The target is translation initiation factor 1A from Nitrosarchaeum koreense MY1.

Target sequence: MPEEGEMFGRVLKMLGGENVMVKCTDGVTRRGRIRGKLKRRVWIRDNDIVIIAPWDFNEAERGDIVWRFTLPQVEWLKDNNHIAKDF

Starting nanobody binder, numbered sequentially along its chain: QVQLVESGGGLVQAGDSLRLSCAASGLISSILAEGWFRQAPGREREFVASIIIIIGRTYGTDSVKGRFAISRDNAKNTMYLQMNSLKPEDTAVYYCAASEYLNIRKRVDYWGQGTQVTVSS

The predicted pose of the binder on its target:
Amino acid sequence: MPEEGEMFGRVLKMLGGENVMVKCTDGVTRRGRIRGKLKRRVWIRDNDIVIIAPWDFNEAERGDIVWRFTLPQVEWLKDNNHIAKDF
Amino acid sequence: QVQLVESGGGLVQAGDSLRLSCAASGLISSILAEGWFRQAPGREREFVASIIIIIGRTYGTDSVKGRFAISRDNAKNTMYLQMNSLKPEDTAVYYCAASEYLNIRKRVDYWGQGTQVTVSS
């Protein structure tokens, strides 16, 4: 089931163990878990823009990383005001 | 403004397939998500399926999983709902929807006029 509350975030740093620290567009910093299928398709690095799905339990602190945007995709998001240009 | 026009509805028999289309026009870059909702007589409009336009990630309600598939042709700004193994309970007016938010279930900003799908036994 897709998680209610999916939002954009920026990876602040890798935490190890398939976990990242993510600054989310609601202003909250969360620990994001990289799912196995996404891990196999892309490498997530500092400053990547992602979609994070907060967990049902402890939603203010934890979430799953569901997508990593390419640089052209990030440019499109900023150009069309879906995320702030300085995000 | 974004305008949405549905097509492809009709009368079919149980077990049949049908493909709905939704053509979007206007300020398309303002929307992040599109989707399908449906409303049977005397019931509330309910979520069926959605897609995040820029990345193609899709979602669907449990009652249609495995039978319905949503897709989008971004070059034509047209969204599709492929409906397979149709059942009489799928009978409803199907509405195309668009949102400026990632999660269309939280907020729909634009609706189409709807297209009738009737599935006879």

All structures and binding outcomes here are computed predictions, with no experiment behind them.

## Step 1: Leu102

Does swapping the binder's leucine 102 to asparagine retain, exceed or fall short of the binding of the parent sequence, the best design so far?

Result: It falls short, by prediction. In CDR3, Leu102 packs against the target's strand residues Met7, Phe8 and Ile51. The variant has no reliable pose, but polar asparagine probably suits this hydrophobic patch poorly.

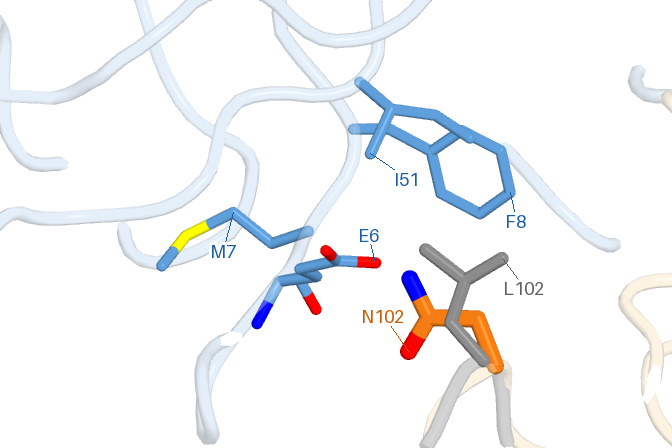
Leucine 102 to asparagine, overlaid on the parent pose near target Met7, Phe8 and Ile51, with the old side chain gray, the new one orange and target residues blue. Only one of the repeated predictions is pictured each time, with dashes for its possible hydrogen bonds; some don't hold up in repeat predictions, and the text doesn't count them.

## Step 2: Ser30

Should swapping serine 30 to leucine make the binder bind worse?

Result: Yes, predicted binding is worse. Ser30, in CDR1, only grazes target His82, and the variant cannot be placed with confidence. So faint a contact does little to explain the loss.

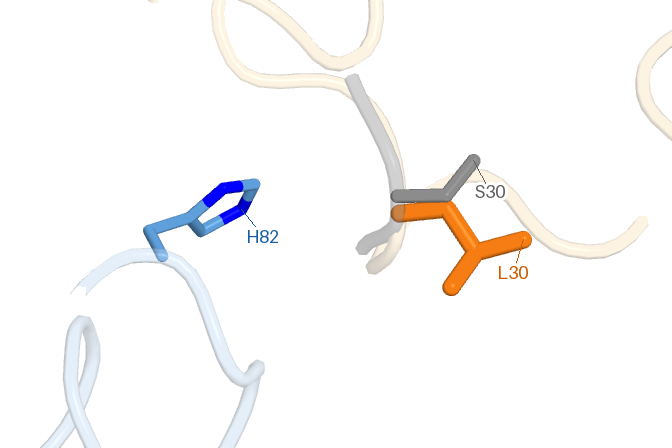
Serine 30 to leucine, beside target His82.

## Step 3: Ile52

Does isoleucine 52 to threonine compromise recognition of the target?

Result: Yes, predicted recognition suffers. Ile52, in CDR2, just brushes target Glu6 and Ile51, and the variant's pose is uncertain. The hydrophobic side chain may matter mainly as support for its own loop.

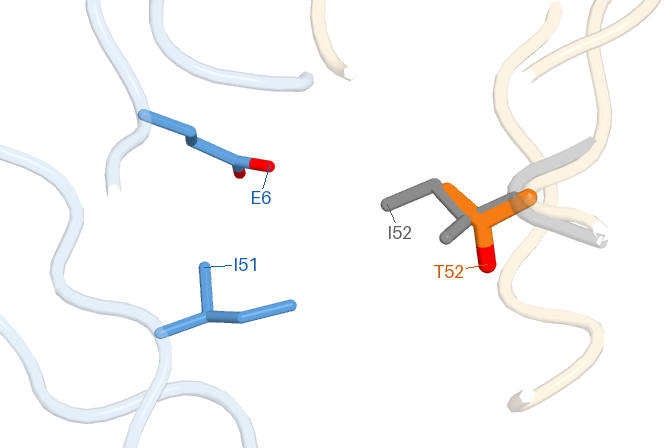
Isoleucine 52 to threonine, overlaid on the parent pose near target Glu6 and Ile51.

## Step 4: Ile54 and Lys106

Does isoleucine 54 to leucine, together with lysine 106 to arginine, make the association less stable?

Result: Yes, it is predicted to be less stable. Ile54, in CDR2, rests on the target's helical Gln73, Trp76 and Leu77, while Lys106, in CDR3, has no lasting contact. No dependable pose emerges. Leucine's different branching might fit the helix badly, but neither swap is tested alone.

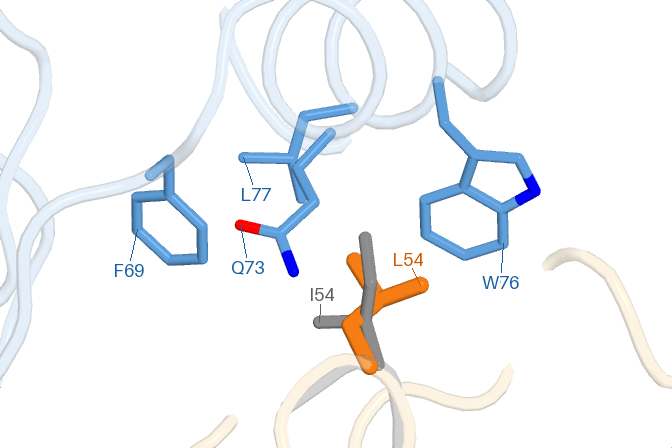
Isoleucine 54 to leucine, overlaid on the parent pose near target Gln73, Trp76 and Leu77.

## Step 5: Ser29

Plainly put, does serine 29 to threonine help or harm binding?

Result: Neither, really; predicted binding is about the same. In CDR1, Ser29 packs against and hydrogen bonds to target Asn80, and makes a backbone hydrogen bond to target His82. Threonine, a serine with an extra methyl group, keeps all this and reaches target Trp76, while binder Tyr59 loses touch with target Pro2. The parent sequence stays.

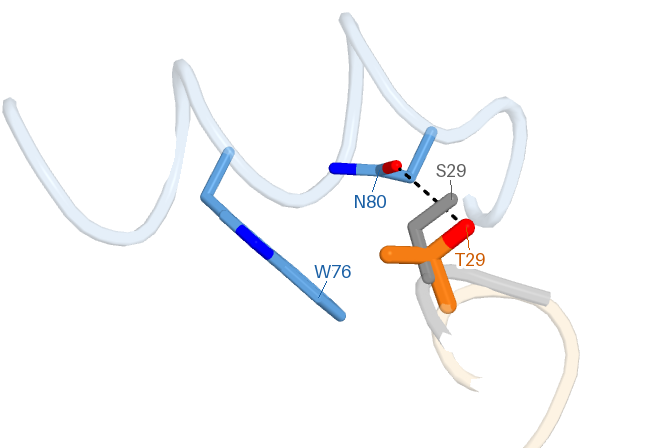
Serine 29 to threonine, with target Trp76 and Asn80.

## Step 6: Tyr59

Does tyrosine 59 to phenylalanine make the binder bind better?

Result: No, it is predicted to bind worse. Tyr59, in CDR2, lies against target Pro2 and Glu6 and hydrogen bonds to Glu6. The variant's placement is unclear, but phenylalanine lacks the hydroxyl, which suggests that this bond matters.

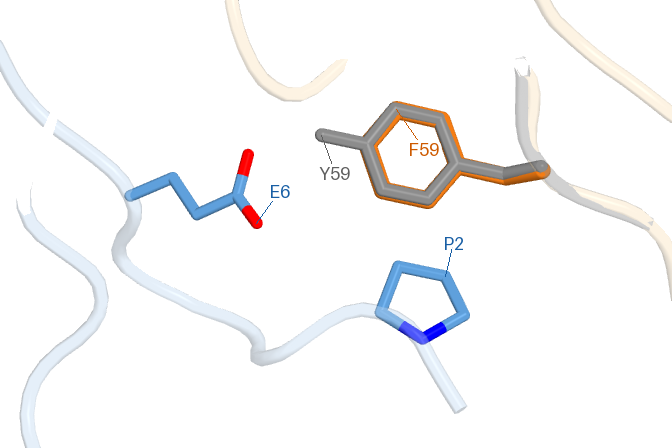
Tyrosine 59 to phenylalanine, overlaid on the parent pose near target Pro2 and Glu6.

## Step 7: Ser29

Does serine 29 to asparagine retain, exceed or fall short of the parent's binding?

Result: It exceeds it in the prediction, and the variant becomes the parent sequence. Asn29 gives up serine's hydrogen bond to target Asn80, keeps the packing there and the backbone bond to target His82, and adds packing on target Trp76. Elsewhere, binder Asn103 gains packing on target Glu3, and binder Tyr59 leaves target Pro2. Threonine also reaches Trp76 without benefit, so that contact alone cannot explain the gain.

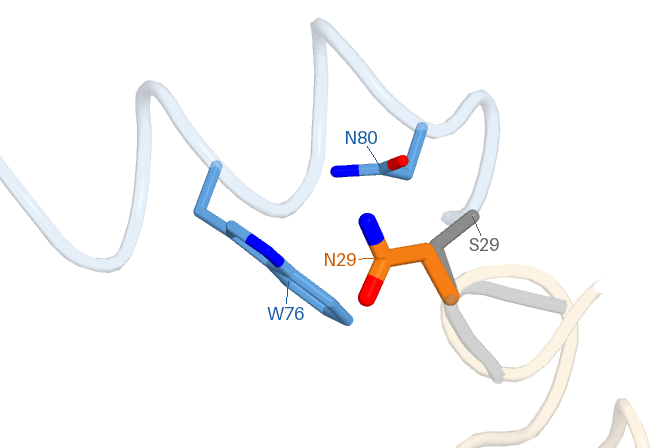
Serine 29 to asparagine, with target Trp76 and Asn80.

## Step 8: Ile53 and Asn103

Should isoleucine 53 to threonine, paired with asparagine 103 to valine, weaken binding?

Result: No, binding is expected to improve, and both swaps carry forward. Position 53, in CDR2, has no persistent target contact before or after. In CDR3, Asn103 packs on target Glu3 and hydrogen bonds to its backbone, whereas Val103 packs on target Glu4 and Glu6. Binder Tyr59 also regains target Pro2. Valine may sit well against the glutamates' carbon stems, though the credit belongs to the pair of swaps.

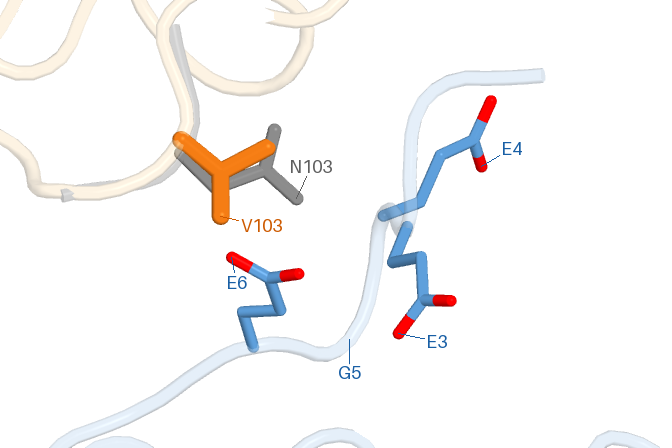
Asparagine 103 to valine, with target Glu3, Glu4 and Glu6.

## Step 9: Tyr59

In this parent sequence, does tyrosine 59 to phenylalanine compromise recognition?

Result: Yes, predicted recognition is severely compromised. Phe59 still touches target Pro2 but loses both the packing and the hydrogen bond with target Glu6. Since only a hydroxyl is removed, that group probably anchors the ring to the carboxylate.

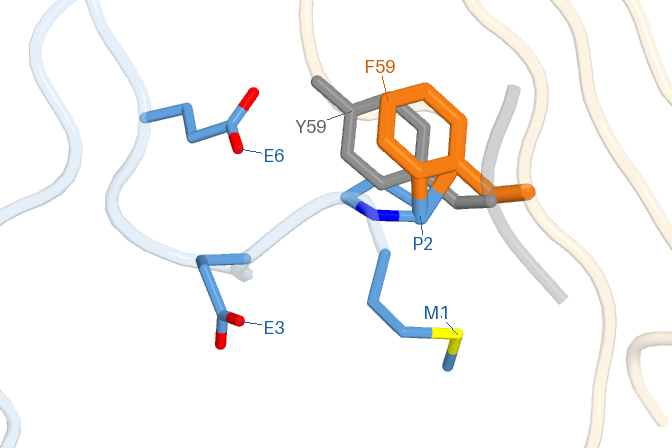
Tyrosine 59 to phenylalanine, with target Pro2, Glu3 and Glu6.

## Step 10: Asn29

Does returning asparagine 29 to serine make the association less stable?

Result: Yes, the modelled association is less stable. Serine recovers the hydrogen bond to target Asn80 but loses the packing on target Trp76 and Asn80 and the backbone bond to target His82. Binder Tyr59 also leaves target Pro2. Asparagine's overall fit seems worth more than the recovered bond.

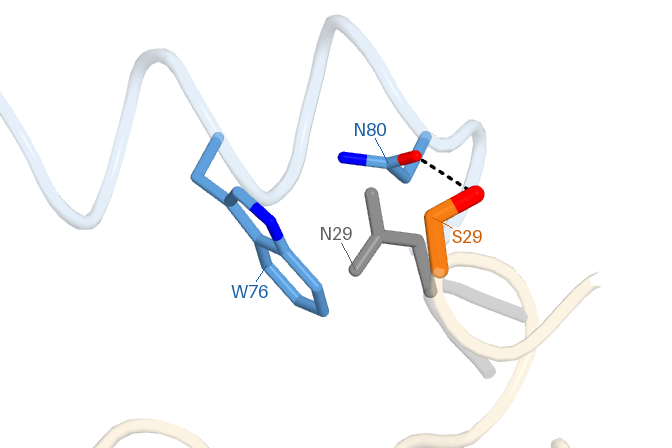
Asparagine 29 to serine, with target Trp76 and Asn80.

## Step 11: Ile52 and Tyr59

Does isoleucine 52 to threonine, combined with tyrosine 59 to histidine, help or harm binding?

Result: It harms predicted binding greatly. The swaps alter a light touch on target Glu6 and Ile51 and the tyrosine's hold on target Pro2 and Glu6, leaving no trustworthy pose. Histidine can hydrogen bond but may be too short here. Thr52 is already unfavorable alone in step 3, so histidine's share is unknown.

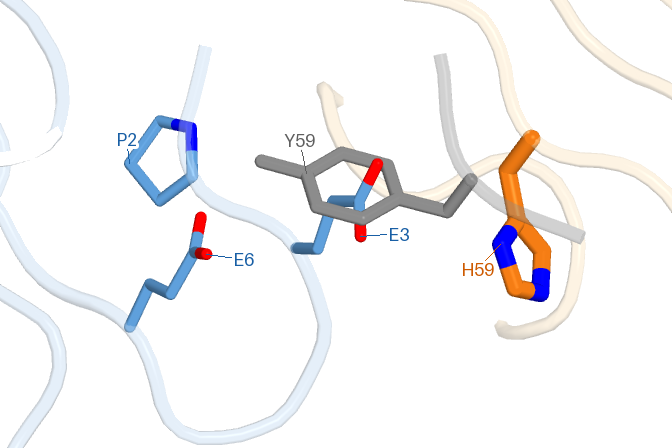
Tyrosine 59 to histidine, with target Pro2, Glu3 and Glu6.

## Step 12: Ile55

Does isoleucine 55 to leucine improve binding?

Result: No, predicted binding is far worse. Ile55, in CDR2, packs against the target's aromatic Trp67 and Phe69, and the variant finds no convincing pose. Leucine is the same size and similarly hydrophobic, so the site appears to depend on shape, perhaps isoleucine's branch next to the backbone.

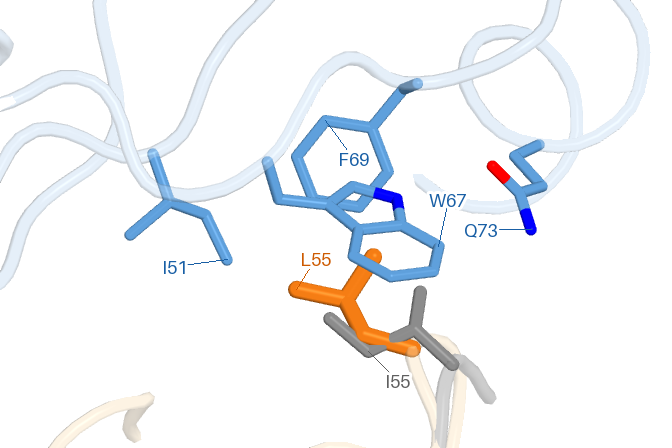
Isoleucine 55 to leucine, overlaid on the parent pose near target Trp67 and Phe69.

## Step 13: Tyr59

Does tyrosine 59 to leucine retain, exceed or fall short of the parent's binding?

Result: It is predicted to fall short. Leu59 packs on target Glu3 in place of Pro2 and Glu6, and cannot make tyrosine's hydrogen bond. As with phenylalanine, a purely hydrophobic side chain seems a poor partner for target Glu6.

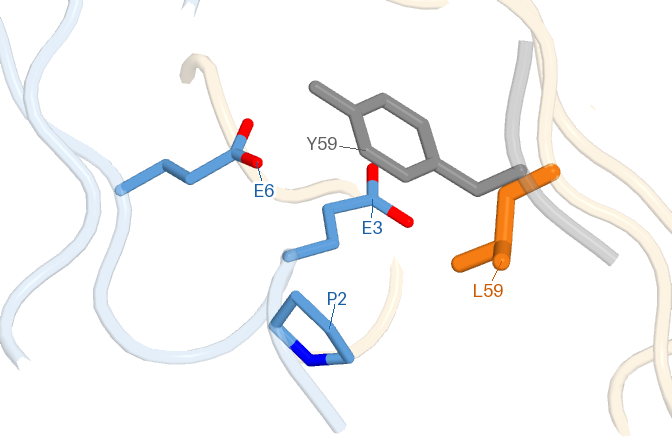
Tyrosine 59 to leucine, with target Pro2, Glu3 and Glu6.

## Step 14: Ile52 and Val103

Should isoleucine 52 to valine, along with valine 103 to isoleucine, make binding worse?

Result: Yes, much worse in the prediction. In the parent, Ile52 skims target Glu6 and Ile51, and Val103 packs on target Glu4 and Glu6. The variant's pose is unresolved. Removing a carbon at 52 might loosen CDR2, or adding one at 103 might crowd the glutamates; the effects cannot be separated.

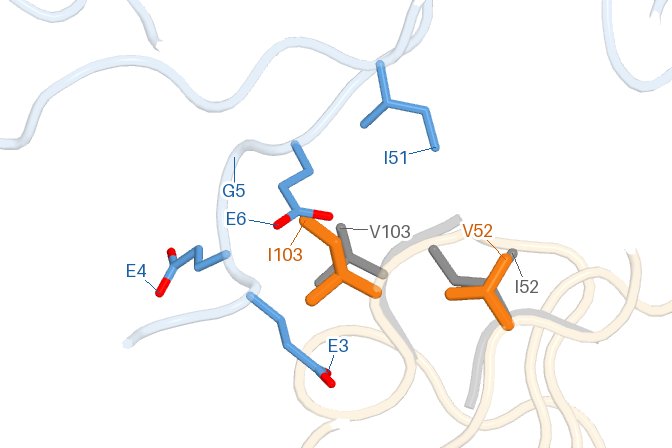
Valine 103 to isoleucine and isoleucine 52 to valine, with target Glu4, Glu6 and Ile51.

## Step 15: Leu32 and Ile55

Does leucine 32 to tyrosine, with isoleucine 55 to phenylalanine, compromise recognition?

Result: Yes, computed recognition drops sharply. Leu32, in CDR1, nestles against target Phe8 and His82, and Ile55 against target Trp67 and Phe69. The variant has no settled pose. Bulky rings may not fit where these aliphatic side chains do, but either swap could be responsible.

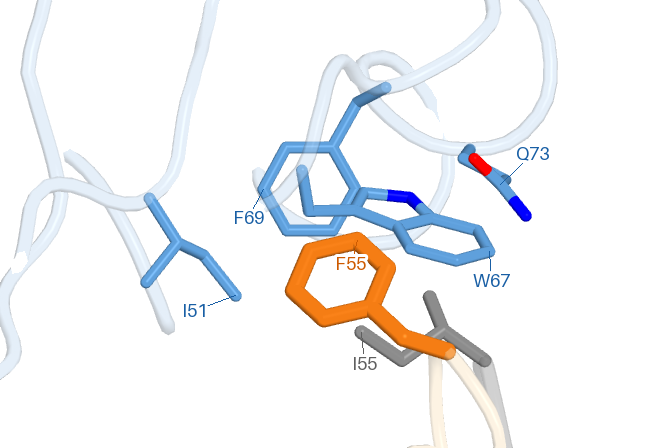
Isoleucine 55 to phenylalanine, overlaid on the parent pose near target Trp67 and Phe69.

## Step 16: Asn29 and Leu102

Does asparagine 29 to threonine, plus leucine 102 to methionine, make the association less stable?

Result: Yes, far less stable by prediction. Asn29 meets target Trp76, Asn80 and His82, while Leu102 covers target Glu6, Met7, Phe8 and Ile51. The variant cannot be reliably positioned. Threonine only matches serine in step 5, and flexible methionine may fill the patch less snugly than leucine, so both could contribute.

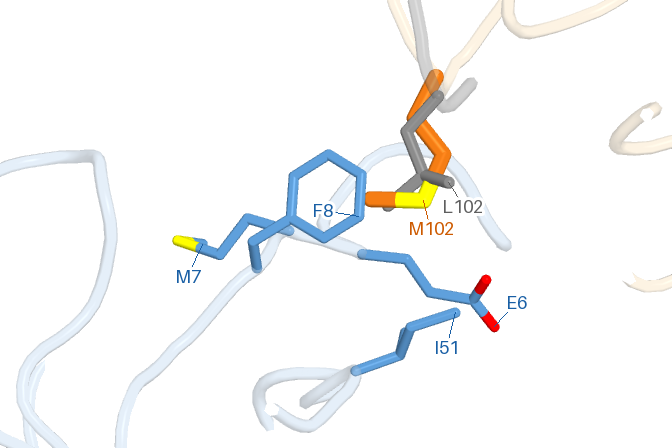
Leucine 102 to methionine, with target Glu6, Met7, Phe8 and Ile51.

## Step 17: Glu100

Does glutamate 100 to lysine help or harm binding?

Result: It helps predicted binding, and the variant becomes the parent sequence. Both side chains at this CDR3 position make only glancing contact with target His82, and binder Tyr59 loses its packing on target Pro2, so contacts do not account for the gain. Reversing the charge may make the loop more attractive to the target's acidic Glu3, Glu4 and Glu6 from a distance.

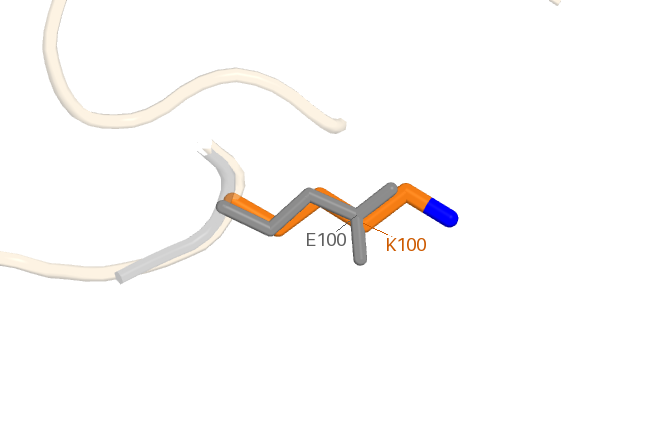
Glutamate 100 to lysine, with no target residue near enough to be drawn.

## Step 18: Val103

Does valine 103 to tryptophan make the binder bind better?

Result: No, it is expected to bind far worse. Val103 packs on target Glu3, Glu4 and Glu6; tryptophan keeps the first two but trades Glu6 for Gly5. Binder Arg105 also loses its packing on target Glu4, and binder Lys106 its hydrogen bond to that residue's backbone. The large ring probably displaces its CDR3 neighbors.

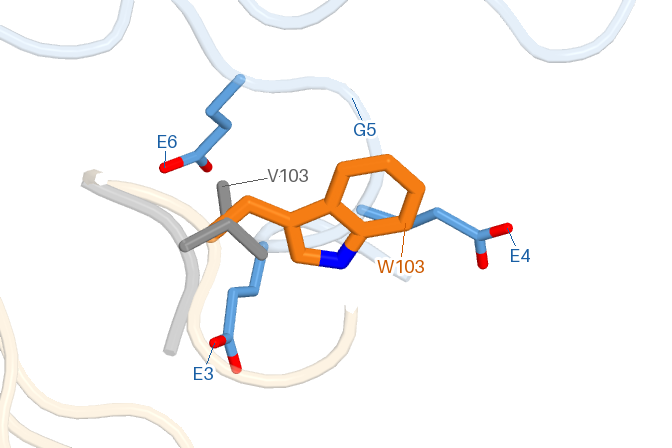
Valine 103 to tryptophan, with target Glu3, Glu4, Gly5 and Glu6.

## What the target wants

The best design comes from step 17 and carries serine 29 to asparagine, isoleucine 53 to threonine, glutamate 100 to lysine and asparagine 103 to valine. Its interface is confidently modelled, and its predicted binding is far better than the starting design's.

Final sequence: QVQLVESGGGLVQAGDSLRLSCAASGLINSILAEGWFRQAPGREREFVASIITIIGRTYGTDSVKGRFAISRDNAKNTMYLQMNSLKPEDTAVYYCAASKYLVIRKRVDYWGQGTQVTVSS

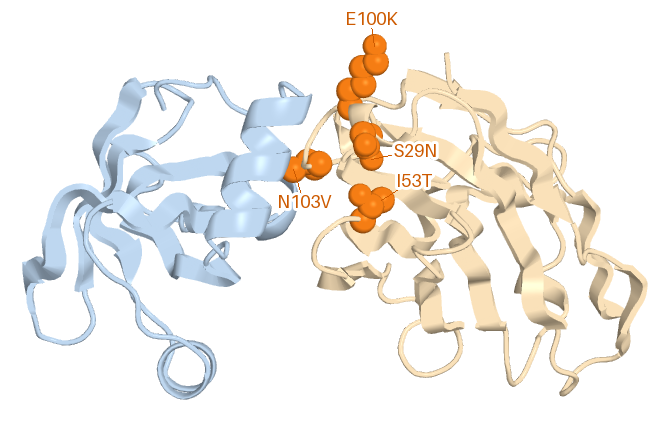
The final complex, with the target pale blue, the binder pale orange and side chains that differ from the start as orange spheres.

On the target's hydrophobic surface, the predictions favor aliphatic side chains of particular shapes: binder Leu102 on target Met7, Phe8 and Ile51, and binder Ile55 on target Trp67 and Phe69. Binder Leu32 on target Phe8 and His82, and binder Ile54 on target Gln73 and Trp76, complete this packing, though neither is varied alone. Beside target Trp76 and Asn80, asparagine is the preferred residue at binder position 29.

At the target's acidic N-terminus, the predictions favor hydrogen bond donors and positive charge. Binder Tyr59 hydrogen bonds to target Glu6, and binder Arg57 forms a salt bridge with it. Binder Arg105 pairs with target Glu3 and Glu4, and binder Lys106 bonds to the Glu4 backbone. Compact Val103 fits against these glutamates, and lysine is preferred to glutamate at binder position 100.

The predictions argue against removing the binder's Tyr59 hydroxyl, putting polar residues at 52 or 102, or placing leucine at 30 or tryptophan at 103. They also caution against trusting conservative swaps, since even isoleucine 55 to leucine carries a large predicted cost.